Q: The target is human Toll-like receptor 5 (TLR5): YKYDAYLCFSSKDFTWVQNALLKHLDTQYSDQNRFNLCFEERDFVPGENRIANIQDAIWNSRKIVCLVSRHFLRDGWCLEAFSYAQGRCLSDLNSALIMVVVGSLSQYQLMKHQSIRGFVQKQQYLRWPEDLQDVGWFLHKLSQQI

The starting nanobody, numbered sequentially rather than by an antibody scheme, is: EVQLVESGGGLVQPGGSLRLSCAASGFTFSDYAMGWFRQAPGQEREFVALISWSGGSTDYSDSAKGRFTISRDNAKNTVYLQMNSLKPEDTGVYFCAATYYIYDSSGTYDYWGQGTQVTVSS

In silico complex, binder last:
């Protein structure tokens, strides 16, 4: 695989993703970091079809990490990428799709969205912590799943 | 339209107390973490306190710890800062801020208030 993980997130979440995840995980942000990550703002080819870029990122990445916030759930491209990544996971013995819930989203609120409902019903997701003291533990846990 | 409106600032003697309030509207208040920041003239805005969306987690700057208490009332869409044992170095404009994300106390906030002046002087 070209990438350890493709990070799928709404562009409205980018500043948070950069500060909370990329600075701690991505080798291009620091050579002390563990993973070669892919994300749209840096790694997509300008001028190519957005669907083609999303599909290429999914197939060229060992893992797909979907950062599910309220912005993600309101973005048709993010939901389509989630559905496409699920299709890849059906052809793979190991689940490649990692779902991370970000922000104040209850299981009831998540269940309203058909695209993610299977993961929500199985409680197959990580939740970004409310307590700052748990952020280090969360980053460790996420790193183990990648 | 999102609005954060601070109140409760004023002039107080050293060792005194003030309670700041920030009334929020235009967004779902219970979905957001709330912070207090302050800025003295000619200085950068600095972190004072943070409270998580449920109120279950708080964080303070070293200068605020032990003297200031952040709290929130989600039913009133209001966040508070109780400031005790005030010092002249606490003088500045105090800003309320809201963020959907919690990743550290120095992080980027989505919404900012206009500020309320606090002056600690004898």

A: Every structure and binding outcome here comes from computation, not experiment.

Q: The first step is Tyr100Glu/Tyr103Trp, in the binder's CDR3. What happens?

A: Tyr100 lies against target Arg70, Val102 and Gly103, while Tyr103 rests on target Trp16, Asn19 and Ala20. Predicted binding is essentially unchanged, so the starting design remains the current lead. Glu100 keeps only Arg70, and Trp103 just grazes target Leu132. The contacts don't explain why these losses cost so little.

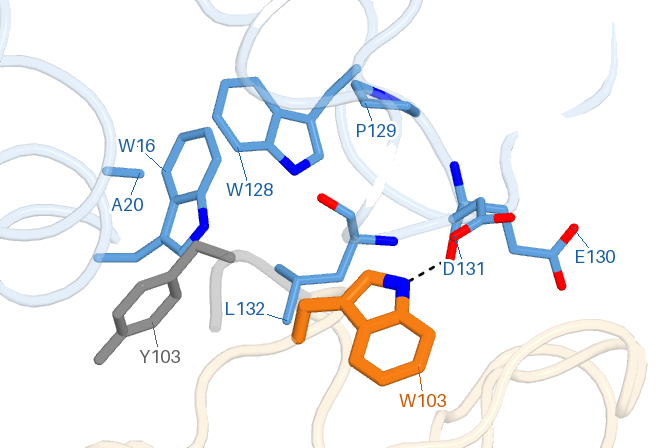
Tyr103Trp, with the old side chain gray, the new one orange, and target residues including Trp16, Ala20 and Leu132 blue. Throughout, dashed lines are the polar contacts of just the one model drawn; some don't hold up in repeat predictions, and the text doesn't count them.

Q: What about Ser57Arg/Thr99Val/Tyr100Glu?

A: Ser57 in CDR2 hydrogen-bonds to target Asp131, Thr99 has no lasting contact, and Tyr100 bonds to the target backbone at Arg70 and Val102. There is a slight predicted gain, making this the current lead. Arg57 forms a salt bridge with Asp131, and Val99 stays unengaged. Glu100 pairs with Arg70 and hydrogen-bonds to target His71, though it nears the target's negative Asp13. Either new charge pair could be helping.

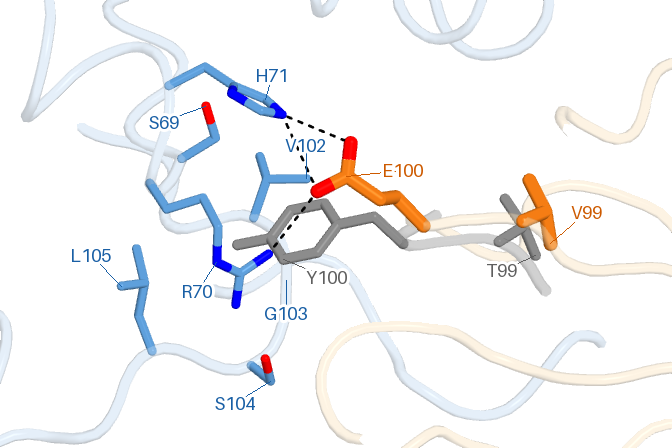
Tyr100Glu and Thr99Val beside target Arg70, His71 and Val102.

Q: And Ser54Arg/Arg57Ser, both in CDR2?

A: Ser54 hydrogen-bonds to target Glu130, and Arg57 touches it while pairing with Asp131. The result is slightly superior by the score, and both mutations are kept. Arg54 forms a salt bridge with Glu130, Ser57 rests against Asp131, and binder Thr108 meets target Thr15. This acidic loop seems to accept a positive charge from either position.

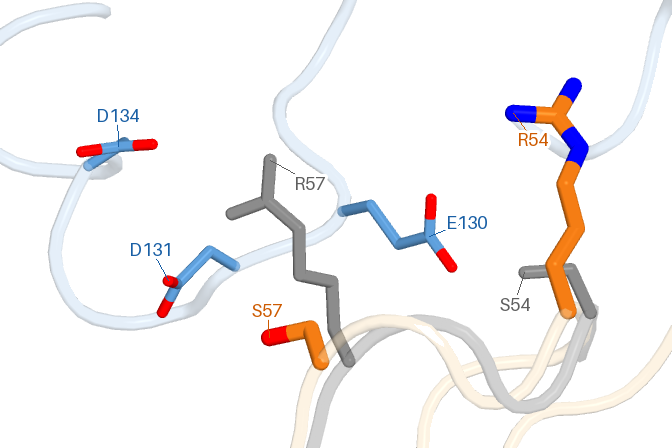
Ser54Arg and Arg57Ser with target Glu130, Asp131 and Asp134.

Q: What does Asp59Tyr do?

A: Asp59 in CDR2 only brushes target Leu132. The predicted effect is neutral, so aspartate stays. Tyr59 makes hydrogen bonds along target Asp131, Leu132 and Gln133, but binder Glu100 loses its salt bridge and Arg54 approaches the target's positive Arg127. These changes may cancel out.

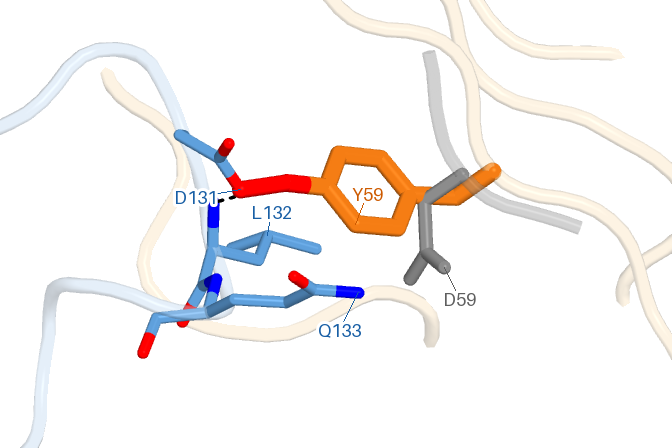
Asp59Tyr next to target Asp131, Leu132 and Gln133.

Q: How does Arg54Ser/Ile102Arg fare?

A: Arg54 pairs with target Glu130. Ile102 in CDR3 leans on target Leu132 and bonds through its backbone to target Trp128. Predicted binding is about the same, and the current lead stands. Ser54 hydrogen-bonds to Glu130, while Arg102 loses Leu132 but keeps the backbone bond. That bond needs no particular side chain, which may explain the tolerance.

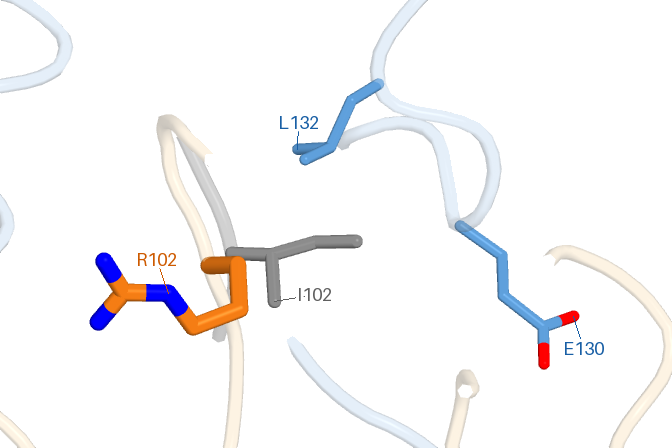
Ile102Arg near target Glu130 and Leu132.

Q: What comes of Glu100Tyr?

A: Glu100 engages target Arg70 and His71, close to Asp13. The predicted loss is large, and glutamate is retained. The model cannot place this variant reliably, leaving no contacts to interpret. Losing the charge pair may matter, but the starting design accommodates tyrosine, so the penalty probably depends on context, now including binder Val99 and Arg54.

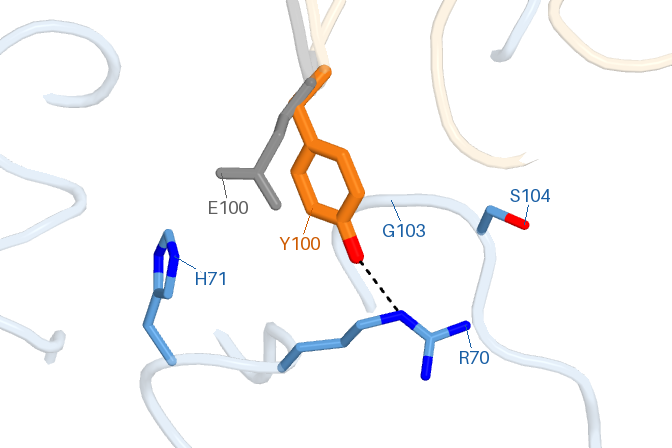
Glu100Tyr with target Arg70, His71, Gly103 and Ser104.

Q: And Arg54Thr?

A: Arg54 holds its salt bridge to target Glu130. Predicted binding is improved, and Thr54 joins the current lead. Threonine sits against Glu130 and hydrogen-bonds to it through both backbone and side chain. A short hydroxyl residue appears to fit this carboxylate better than a long, flexible cation.

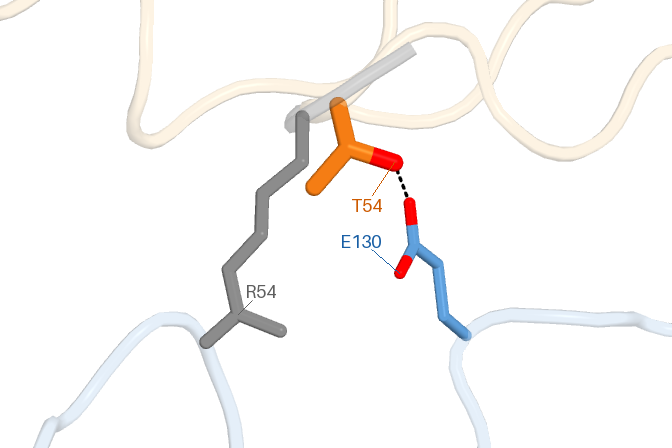
Arg54Thr beside target Glu130.

Q: What about Ser52Thr/Thr54Ser?

A: Both CDR2 residues touch and hydrogen-bond to target Glu130. The variant is level by the score and is not adopted. The hydrogen bonds to Glu130 survive, presumably because both positions still offer a hydroxyl.

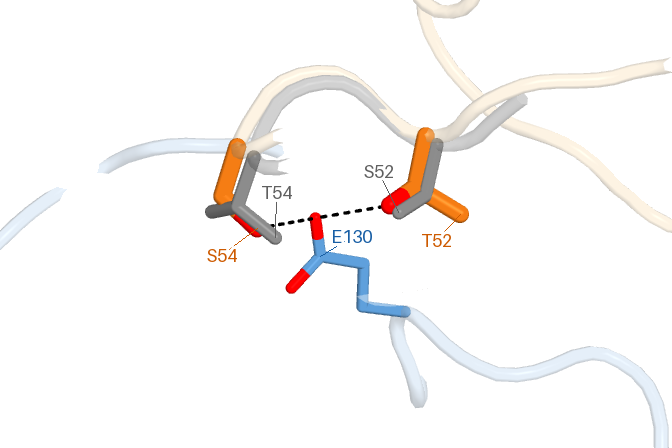
Ser52Thr and Thr54Ser around target Glu130.

Q: How does Thr54Ser/Ser105Leu compare?

A: Thr54 bonds to target Glu130, and Ser105 in CDR3 skims target Leu132. The predicted effect is slightly positive, so both mutations carry forward. Ser54 preserves the hydrogen bonds, and Leu105 settles against Leu132. That hydrophobic contact is a plausible cause, though it is not tested alone.

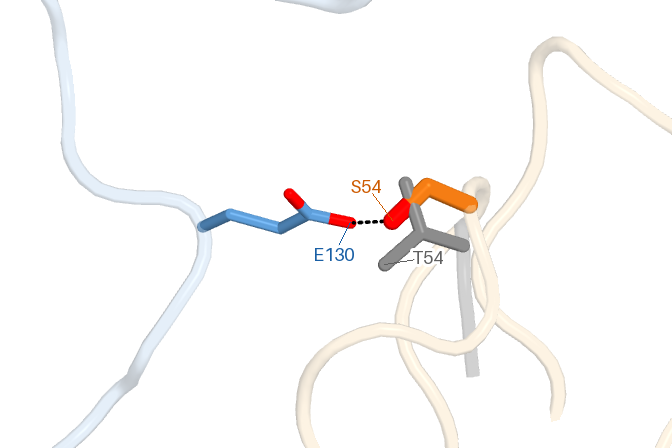
Thr54Ser next to target Glu130.

Q: What happens with Ala33His/Leu105Ser?

A: Ala33 in CDR1 has no stable contact, while Leu105 lies on target Leu132. This step brings a predicted gain and becomes the current lead. His33 just reaches target Glu130, Ser105 gives up most of the Leu132 contact, and binder Tyr101 picks up target Ser69. Histidine may fill space that alanine leaves empty, but such light contacts explain little.

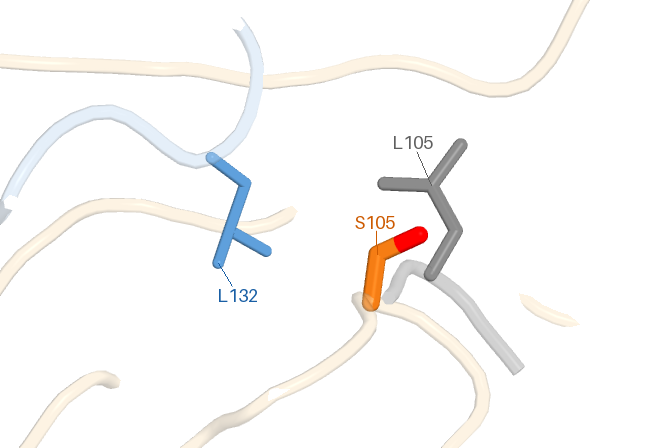
Leu105Ser beside target Leu132.

Q: And His33Ala/Tyr103Leu?

A: His33 grazes target Glu130, and Tyr103 covers the target helix at Trp16, Asn19 and Ala20. Predicted binding is sharply reduced, so neither mutation is kept. Ala33 makes no lasting contact, Leu103 misses Asn19, and binder Glu100 loses its salt bridge. Since Trp103 leaves this helix in the first step without an evident penalty, the lost Asn19 contact is unlikely to be the whole cause.

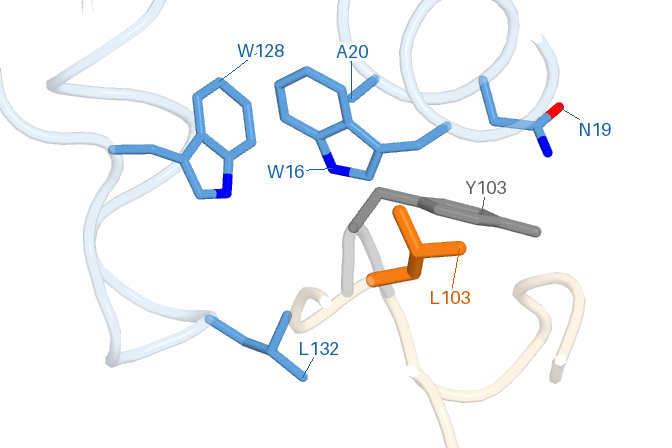
Tyr103Leu with target Trp16, Asn19 and Ala20.

Q: What does His33Ala/Ser57Thr give?

A: His33 again skims target Glu130, while Ser57 hydrogen-bonds to target Asp131. The pair is inferior by the score, and the current lead stays. Thr57 touches Asp131 without that bond, and Ala33 is unengaged. Both steps that restore alanine show predicted losses, suggesting that size matters at binder position 33, although neither isolates it.

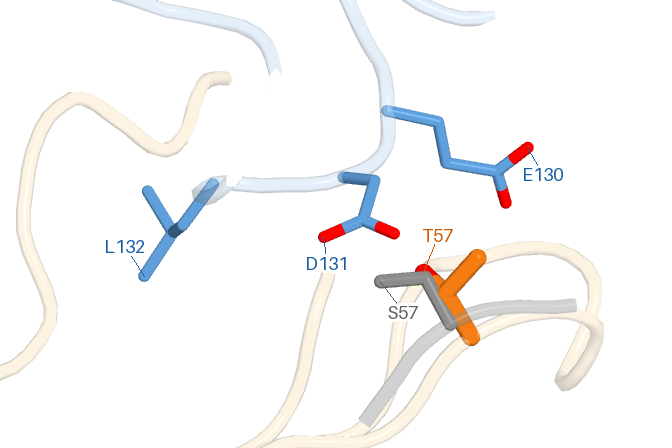
Ser57Thr near target Glu130, Asp131 and Leu132.

Q: What about His33Arg?

A: Histidine has only its light contact with target Glu130. The predicted effect is strongly negative, and the mutation is dropped. Arg33 presses on Glu130 and bonds to the target backbone at Pro129 and Glu130, while binder Ser54 loses its backbone bond to Glu130. Arginine may crowd CDR2 or be costly to bury. Earlier leads manage without that Ser54 bond, so the contacts don't fully explain the drop.

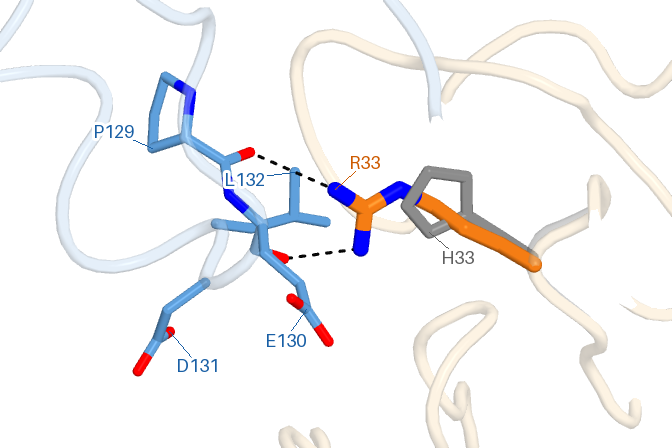
His33Arg alongside target Pro129, Glu130 and Asp131.

Q: How does His33Tyr/Asp104Glu/Ser105Ala/Ser106Thr/Thr108Glu fare?

A: His33 brushes target Glu130. In CDR3, Asp104 and Ser105 graze target Leu132, while Ser106 and Thr108 have no stable partner. Predicted binding is improved, and all five enter the current lead. Tyr33 lies against Glu130 and hydrogen-bonds to its backbone, and binder Trp53 gains target Gly103. The new CDR3 residues touch the target lightly at most. Tyrosine's uncharged ring and hydroxyl are the likeliest contributors, but the five mutations cannot be separated.

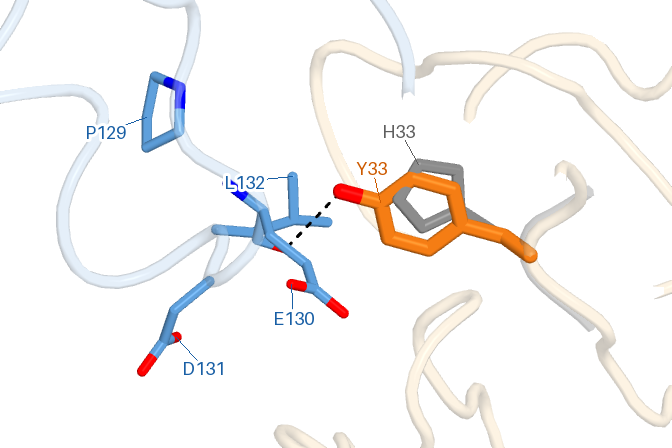
His33Tyr alongside target Pro129, Glu130 and Asp131.

Q: Which design is best overall?

A: That last lead, which is far superior to the start by the score and has a confidently predicted interface. It carries Ala33Tyr/Thr99Val/Tyr100Glu/Asp104Glu/Ser105Ala/Ser106Thr/Thr108Glu.

Its sequence is: EVQLVESGGGLVQPGGSLRLSCAASGFTFSDYYMGWFRQAPGQEREFVALISWSGGSTDYSDSAKGRFTISRDNAKNTVYLQMNSLKPEDTGVYFCAAVEYIYEATGEYDYWGQGTQVTVSS

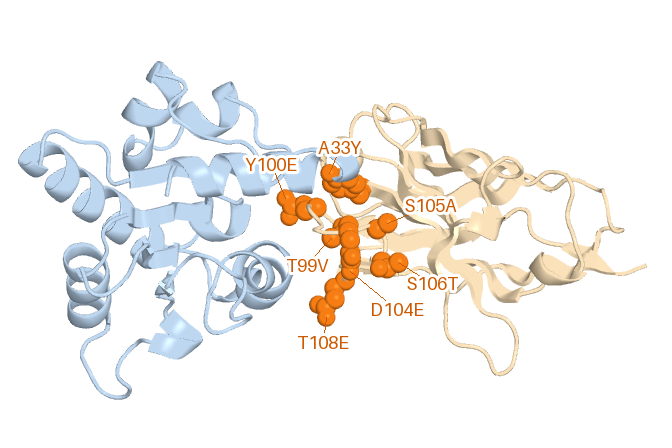
The final complex, with the target pale blue, the binder pale orange, and side chains that differ from the start as orange spheres.

Q: What does this target want from a binder?

A: Around target Glu130 and Asp131, the predictions favor neutral hydrogen-bond donors: serine or threonine at binder positions 52 and 54, serine at 57 and tyrosine at 33. At target Arg70 they favor acidic partners, binder Asp31 and Glu100.

Aromatic and hydrophobic binder residues carry the rest of the modelled interface. Trp53 spans target Gly103, Ser104 and Glu130, Tyr101 bonds to target Asp13 beside Trp16, Ile102 meets target Trp128 and Leu132, and Tyr103 rests on target Asn19 and Ala20.

The predictions argue against arginine at binder position 33 and against restoring tyrosine at 100. Less certainly, because they come in pairs, they disfavor alanine at 33, threonine at 57 and leucine at 103. Extra contacts, like those of Tyr59 or Arg33, do not by themselves bring a predicted gain.